Mutating a nanobody against a ZrgA family zinc uptake protein

The target, a ZrgA family zinc uptake protein from an unclassified Marinobacter, has this sequence: MPSRILPRLATNLITTLALSTTPALAGDNPGAHQHGQAVLQAAVEGQAIDVMLRTPAFNLLGFEYSPRSEEERSRQDQVRSWLSSTPLLSLTDGNCQVAAGQVDLHDDGTTEEHEHEHEHEHEHEHEHEHEEHGDEHDAAPTHRDVEVSQIIHCDRPIAGQELTSPMPERFSDLEELRLEWLSEHGQGSGSLSQDQPTVKLTP

The starting nanobody is: EVQLVESGGGLVQAGGSLGLSCSASGLTSNIPPDGWYRQAPGKQREFVARILSGGSTIYADTVKGRFTISRDNAKNTVYLQMNSLKPEDTAVYYCSSGQFGGGIYWGQGTLVTVSS

Predicted structure:
């Protein structure tokens, strides 16, 4: 005879785990999370590639502060020159060159007091001079992103072709270059690294 | 969604000037416009100008010295001042925004017609 009761195994409440999306402290370290990773966006039209790169400065320089020594300044100058003139994407089986390039090292967190006067001549209509006394930086850990824009011209149509980047070989601190691309044939993404420096632009 | 709205297009005589503007609206208010492209009839869309987040600018060779890109961060708006216009500048002008991790966006376009 007897019995009974095996109760309440109804542990349905378990699902309450609430998305405790791990708190966030990860959000507090996006810069550290981003070291070793960079994003390259590419728009392809015919024989032209319009690229924009964003990366932590660490991936290119090994530091993110404004250069303090002549060696660091020389390294930054060499990197700027390389980024201005070397196609960040090229045809594996063709020739490409930078038709227009600009590098924004964004190093004004600690150096605006001695340099940025040359922008004044640009058109002077902006009236943005107050942004430099900005408000930022002196309290927080220094993180610096670098932006690069290039218009690249190649000797043949690009859509559907295999492209290569010289960046992973050039910059040993860059572990992964994430590519997002758009062409006449569709869009896609890829990942470039020293072990895999090529990507094919097929949707 | 991303909504980029260009304005300022129209008909202008060769040698004249025209100012374009582009603002992001709706969900795209945190995705600033940063550049301009154009497409003439029967031609591929081509790059015109870009302004980087630090303020540096880049131009296509065909417009250097005649066109100026600028922006107003407070208004989330990018501008293109076009001077010394030529019939070859006739095109639909598109504002663009690149959002890292989110793709490249274009607006609907504004027609610029430069008559001789």
């Amino acid at each position: 005879m007897p019995s009974r009761i095996l109760p309440r195994l109804a542990t349905n409440l378990i699902t309450t785990l609430a998305l405790s999306t791990t708190p966030a402290l990860a959000g507090d370290n996006p810069g550290a999370h981003q070291h070793g990773q960079a994003v390259l966006q590419a728009a392809v039209e015919g024989q032209a590639i319009d690229v924009m790169l964003r990366t932590p400065a660490f991936n290119l320089l090994g530091f993110e502060y404004s250069p303090r020594s002549e060696e660091e300044r020389s390294r930054q100058d060499q990197v700027r020159s390389w980024l201005s003139s070397t196609p960040l994407l090229s045809l594996t089986d063709g020739n490409c060159q930078v038709a227009a390039g600009q590098v924004d090292l964004h190093d004004d967190g600690t150096t605006e007091e001695h340099e940025h006067e040359h922008e004044h001549e640009h058109e002077h209509e902006h009236e943005h001079e107050h942004e430099e006394h900005g408000d930022e930086h002196d309290a927080a850990p220094t993180h610096r992103d670098v932006e690069v824009s290039q218009i690249i011209h190649c000797d043949r149509p690009i859509a559907g072709q295999e492209l290569t980047s010289p960046m992973p070989e050039r910059f040993s601190d860059l572990e992964e270059l994430r590519l997002e691309w758009l062409s006449e044939h569709g869009q896609g993404s890829g990942s470039l690294s020293q072990d895999q420096p090529t990507v094919k632009l097929t949707p | 969604e991303v909504q980029l709205v260009e304005s300022g297009g129209g008909l202008v005589q060769a040698g004249g000037s025209l100012g374009l503007s582009c603002s992001a609206s709706g969900l795209t208010s945190n995705i600033p416009p940063d550049g301009w492209y154009r497409q003439a009839p029967g031609k591929q869309r081509e790059f015109v100008a870009r302004i980087l987040s630090g303020g540096s600018t880049i131009y296509a060779d065909t417009v250097k010295g005649r066109f100026t890109i600028s922006r107003d961060n407070a208004k989330n708006t990018v501008y293109l001042q076009m001077n010394s216009l030529k019939p070859e500048d006739t095109a639909v002008y598109y504002c663009s925004s690149g959002q890292f991790g989110g793709g490249i966006y274009w607006g609907q376009g504004t027609l610029v017609t430069v008559s001789s």

The site lies mostly on the target's strands. The binder's framework meets target Glu45, Asp50 and Ile151, CDR2 covers target Met52, Gln102, Asp104 and Glu147, and CDR3 lies around target Gln41. Numbering is sequential along each chain.

Every structure and outcome here is computed, not measured. Each round mutates the reference, meaning the best design so far.

What does arginine in place of Gly54 do in CDR2?

Result: Predicted binding is greatly reduced. The glycine backbone hydrogen-bonds to target Asp104, whereas the variant cannot be placed reliably. A long side chain may not fit here, despite the nearby acid.

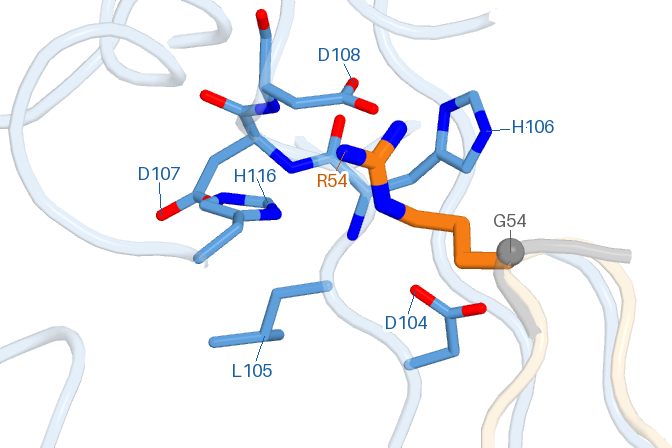
Arginine in place of Gly54, overlaid on the reference pose near target Asp104 and His106, with the old residue gray, the new orange and the target blue. Each close-up shows one of several predicted models, with close polar atoms joined by dashes; the discussion ignores those that don't recur across predictions.

How about arginine in place of Ser56, also in CDR2?

Result: It underperforms badly in silico. Serine rests against target Gln102, and with arginine no dependable pose emerges, so crowding is only a guess.

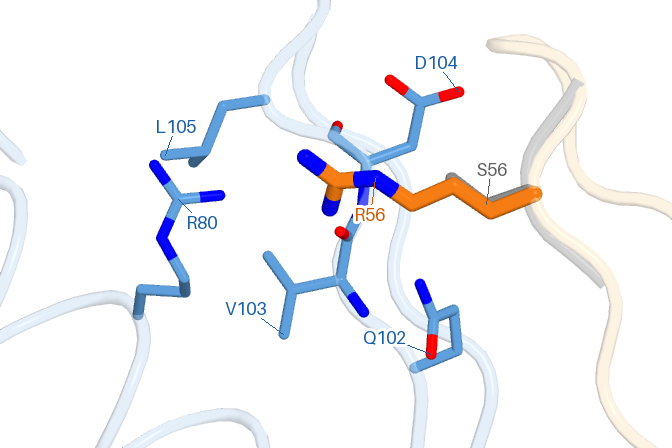
Arginine in place of Ser56, overlaid on the reference pose near target Gln102.

What follows from valine in place of Leu52 with asparagine in place of Ser53?

Result: The pair is predicted to weaken binding sharply. In CDR2, Leu52 touches target Met52, Gln102 and Asp104, while Ser53 bonds to target Glu147 through backbone and side chain. The variant's placement is uncertain, and neither mutation can be blamed alone.

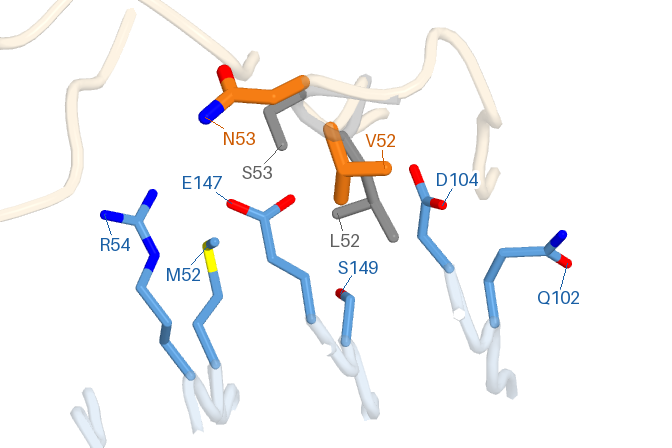
Valine and asparagine in place of Leu52 and Ser53, overlaid on the reference pose near target Met52 and Glu147.

In CDR3, how does tyrosine in place of Phe100 fare?

Result: It is expected to hurt. Phenylalanine lies against target Val39, Gln41, Met52, Leu53 and Arg54. Tyrosine keeps only Val39 of these, meeting target Ala32 and hydrogen-bonding to Arg178 instead, while binder Leu52 loses target Asp104. The hydroxyl seems to draw the ring away from its patch.

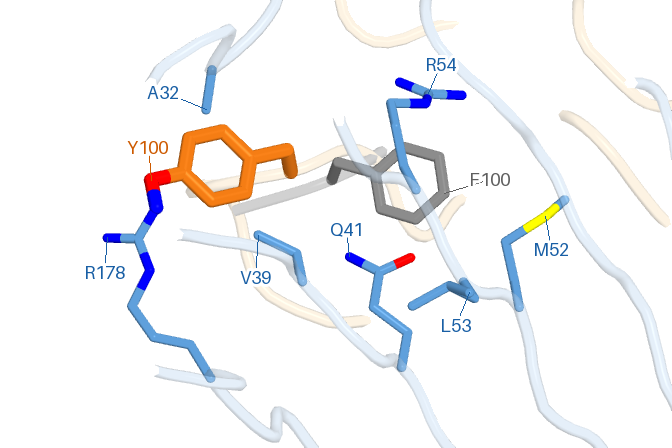
Tyrosine in place of Phe100, with target Val39, Met52 and Arg178.

What if tyrosine in place of Phe100 comes with serine in place of Gly101?

Result: Predicted binding is reduced. The reference has the phenylalanine packing and a Gly101 backbone bond to target Glu180. The variant gives no trustworthy pose, leaving serine's role unclear.

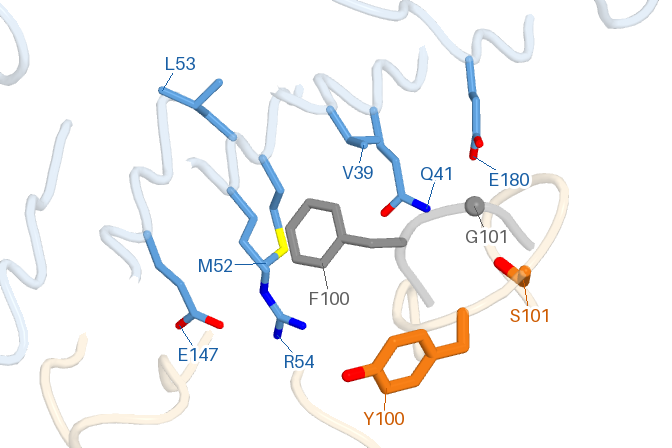
Tyrosine and serine in place of Phe100 and Gly101, overlaid on the reference pose near target Val39 and Glu180.

And threonine in place of Ser56 with leucine in place of Phe100?

Result: Predicted binding is essentially unchanged. Threonine, still small, keeps the contact with target Gln102. Leucine reaches only target Ala32 and Val39, and binder Gly103 loses its bond to target Gln41. The contacts do not explain why these losses are tolerated.

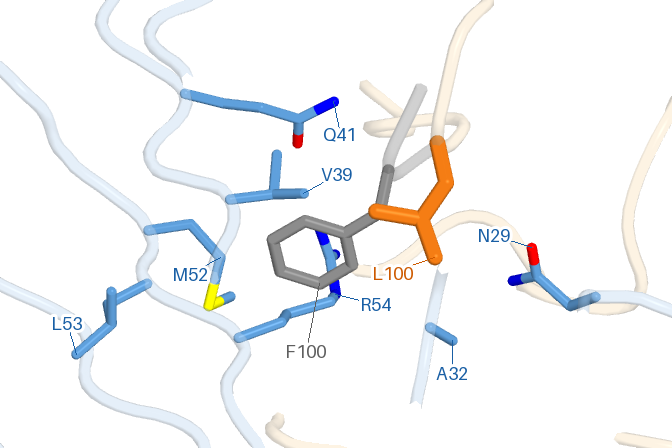
Leucine in place of Phe100, with target Ala32 and Val39.

What happens in CDR3 with phenylalanine in place of Gly98 and glutamate in place of Gln99?

Result: Predicted binding is greatly improved, and this becomes the reference. Glycine only grazes target Gln41, but the new ring lies against target Gln41, Ala43 and Met52, and its backbone bonds to Arg54. Glu99 preserves the backbone bond to target Gln41. Binder Leu52 also gains target Glu147, and binder Ile104 gains target Leu182. Filling empty space is a plausible cause, though the round does not separate the mutations.

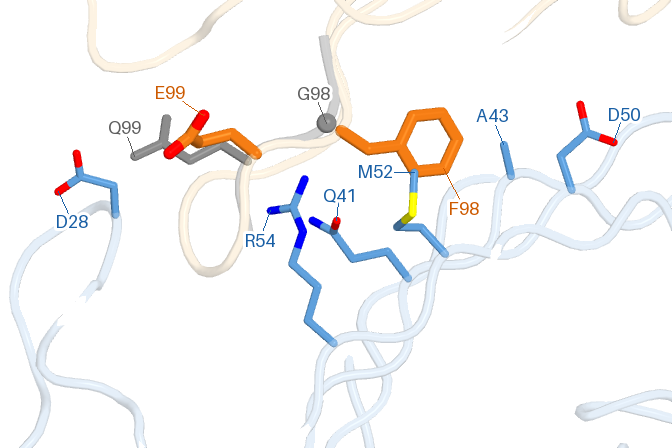
Phenylalanine and glutamate in place of Gly98 and Gln99, with target Gln41, Ala43 and Met52.

How does arginine in place of Ile104, further along CDR3, compare?

Result: It underperforms in silico. Nonpolar contact with target Ala43 and Leu182 gives way to a salt bridge with target Asp50, and the pose shifts. Binder residues 100 and 101 gain contacts, but binder Tyr37 stops packing against Asp50 and Phe98 loses its backbone bond. The charge pair apparently does not repay the disruption.

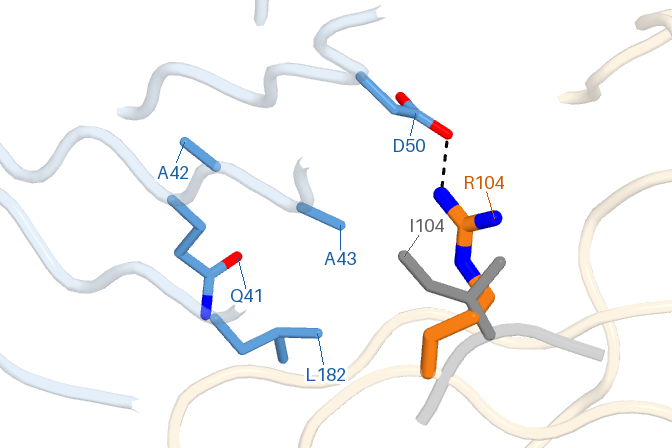
Arginine in place of Ile104, with target Ala43, Asp50 and Leu182.

Next door, what does proline in place of Gly103 do?

Result: It is predicted to weaken binding. Glycine's backbone bond to target Gln41 disappears, although binder Gly102 picks one up. Proline's rigid ring and missing amide hydrogen may suit this loop poorly.

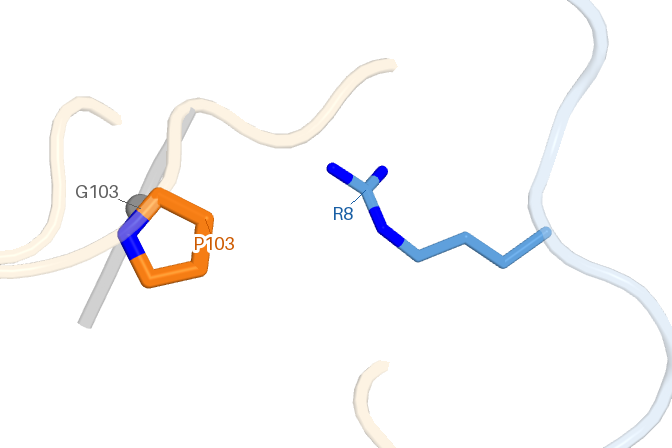
Proline in place of Gly103, with the earlier binder overlaid on the new pose and target Arg8 drawn.

What about tyrosine in place of Gly101, in the same loop?

Result: It is expected to help, and is carried forward. Glycine by now hardly reaches target Gln41 and Glu180. Tyrosine leans on target Val39 and Arg178 and makes a backbone bond to Glu180. Binder Phe100 regains target Gln41, Met52 and Leu53, suggesting a better seated loop, although Phe98 loses its bond to target Arg54.

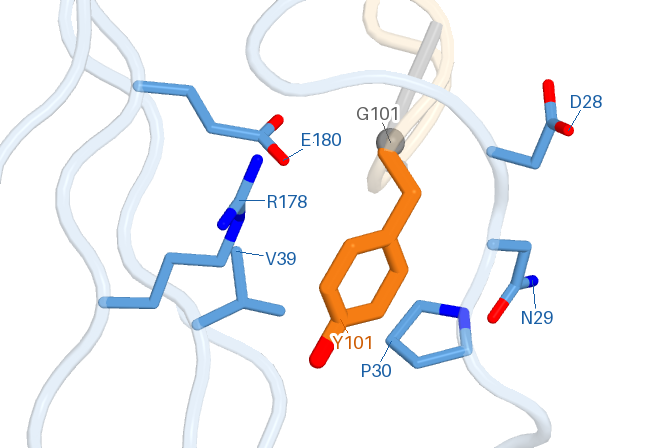
Tyrosine in place of Gly101, with the earlier binder overlaid on the new pose near target Val39, Arg178 and Glu180.

Back in CDR2, how does phenylalanine in place of Arg50 fare?

Result: Predicted binding falls steeply. Arginine forms a salt bridge with target Asp50, touches target Met52 and hydrogen-bonds to target Ser149. Phenylalanine can supply neither polar interaction, which may be why no reliable pose appears.

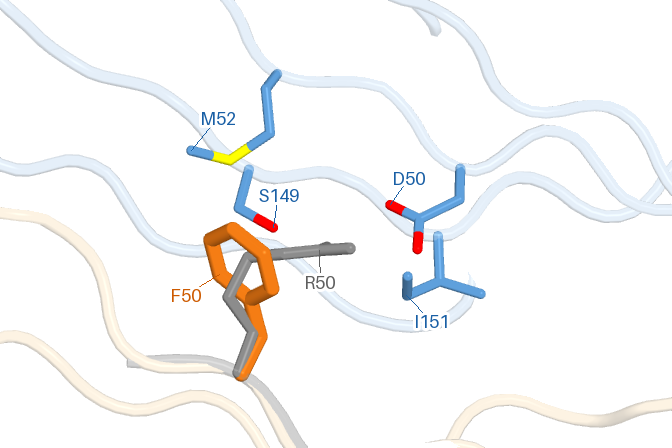
Phenylalanine in place of Arg50, overlaid on the reference pose near target Asp50 and Ser149.

What does serine in place of Gly54 bring?

Result: It performs about equally in silico and is not kept. Serine still hydrogen-bonds to target Asp104. Binder Trp106 gains target Ala43, while binder Thr57 loses its backbone bond to target Gln102. There seems to be room for a small side chain.

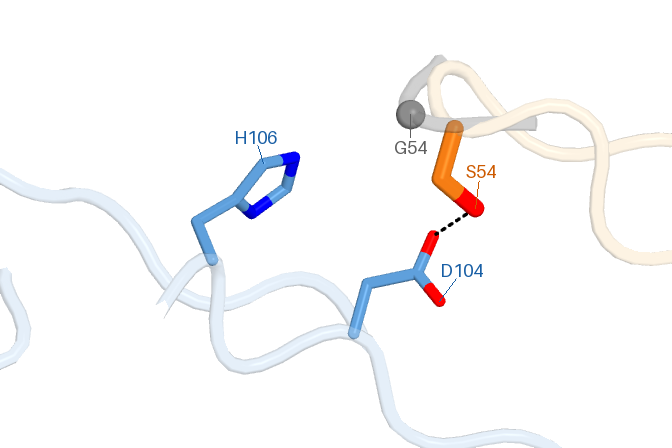
Serine in place of Gly54, with target Asp104 and His106.

In CDR1, what comes of methionine in place of Asp34?

Result: It outperforms the reference in silico and replaces it. Neither residue contacts the target steadily. Neighbouring Pro33 now meets target Met52, while binder Phe98 loses target Ala43 and binder Tyr101 loses target Arg178 and Glu180. The effect may be indirect, through loop shape, but the contacts do not settle it.

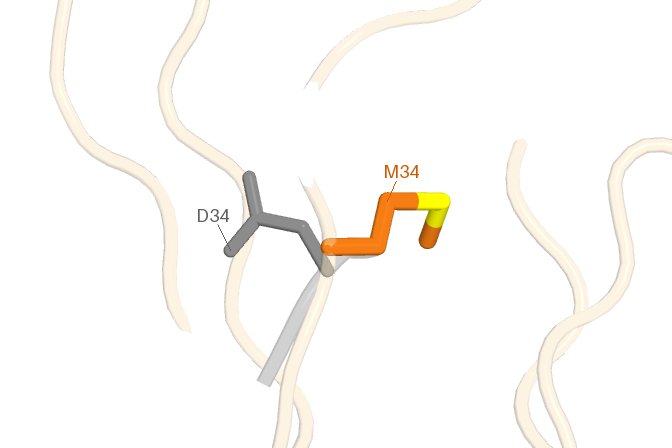
Methionine in place of Asp34, with no target residue close enough to draw.

How about leucine in place of Ser53 with alanine in place of Ile58, both in CDR2?

Result: The pair is expected to hurt severely. Leucine keeps the backbone bond to target Glu147 but lacks serine's bonding hydroxyl. Isoleucine spans target Ala100, Gly101 and Gln102, whereas alanine just brushes Gln102. Either loss, or both, could be responsible.

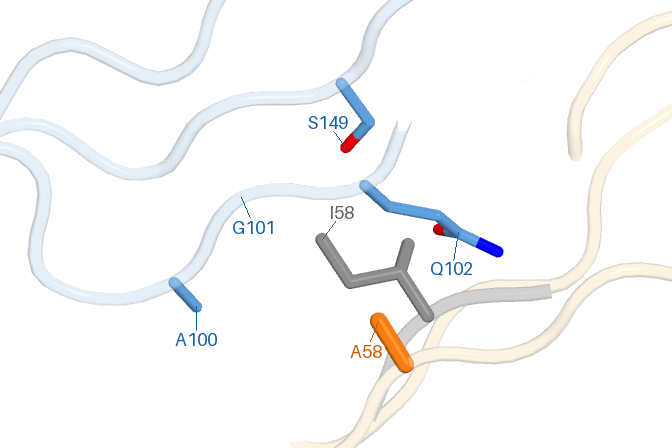
Alanine in place of Ile58, with target Ala100, Gly101 and Gln102.

What does leucine in place of Gly103 do in CDR3?

Result: Predicted binding is about the same, so the reference stays. Glycine at this stage only skims target Gln41 and Glu180, and leucine likewise skims target Gln41, Leu182 and Gln187. Binder Phe100 and Ile104 lose some packing, at no evident cost.

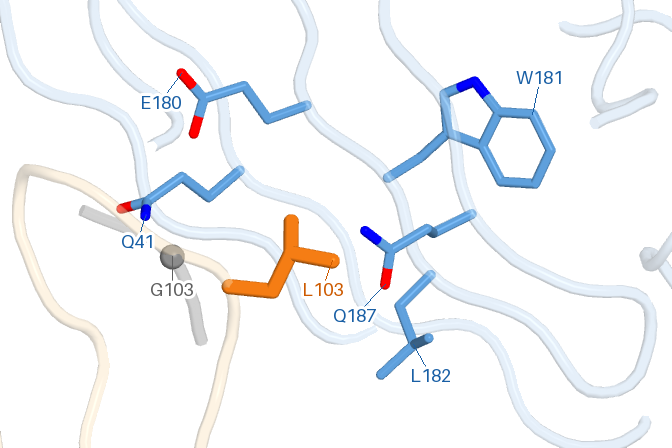
Leucine in place of Gly103, with target Gln41, Leu182 and Gln187.

The best design overall carries Met34, Phe98, Glu99 and Tyr101, has a confidently modelled interface and far outperforms the start in silico: EVQLVESGGGLVQAGGSLGLSCSASGLTSNIPPMGWYRQAPGKQREFVARILSGGSTIYADTVKGRFTISRDNAKNTVYLQMNSLKPEDTAVYYCSSFEFYGGIYWGQGTLVTVSS

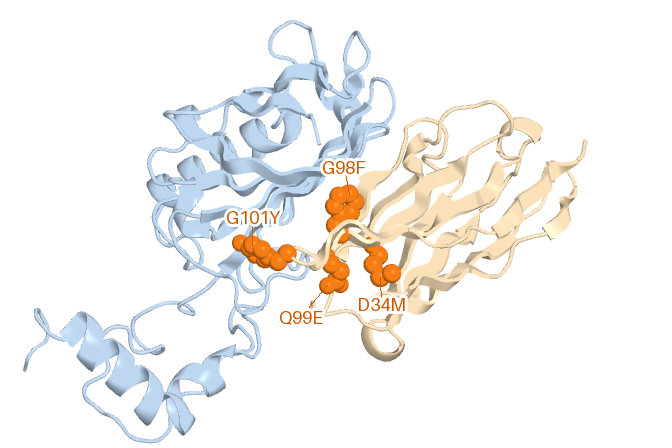
The whole final complex, with the target pale blue, the binder pale orange and the mutated side chains as orange spheres.

So what does this target want? The predictions favor aromatic side chains at binder positions 98, 100 and 101, covering the strand surface around target Val39, Gln41 and Met52. Phe98 is tested only alongside Glu99, and leucine is tolerated at 100 alongside Thr56. They also favor nonpolar Ile104 and, away from direct contact, methionine over aspartate at 34.

In CDR2, they favor keeping Arg50 for target Asp50, Ser53 for target Glu147, hydrophobic Leu52 and Ile58, and small residues at 54 and 56. Framework Tyr37, Gln44, Arg45 and Phe47 also make contact but go untested. The predictions argue against arginine at binder positions 54, 56 or 104, phenylalanine at 50, tyrosine at 100 and proline at 103.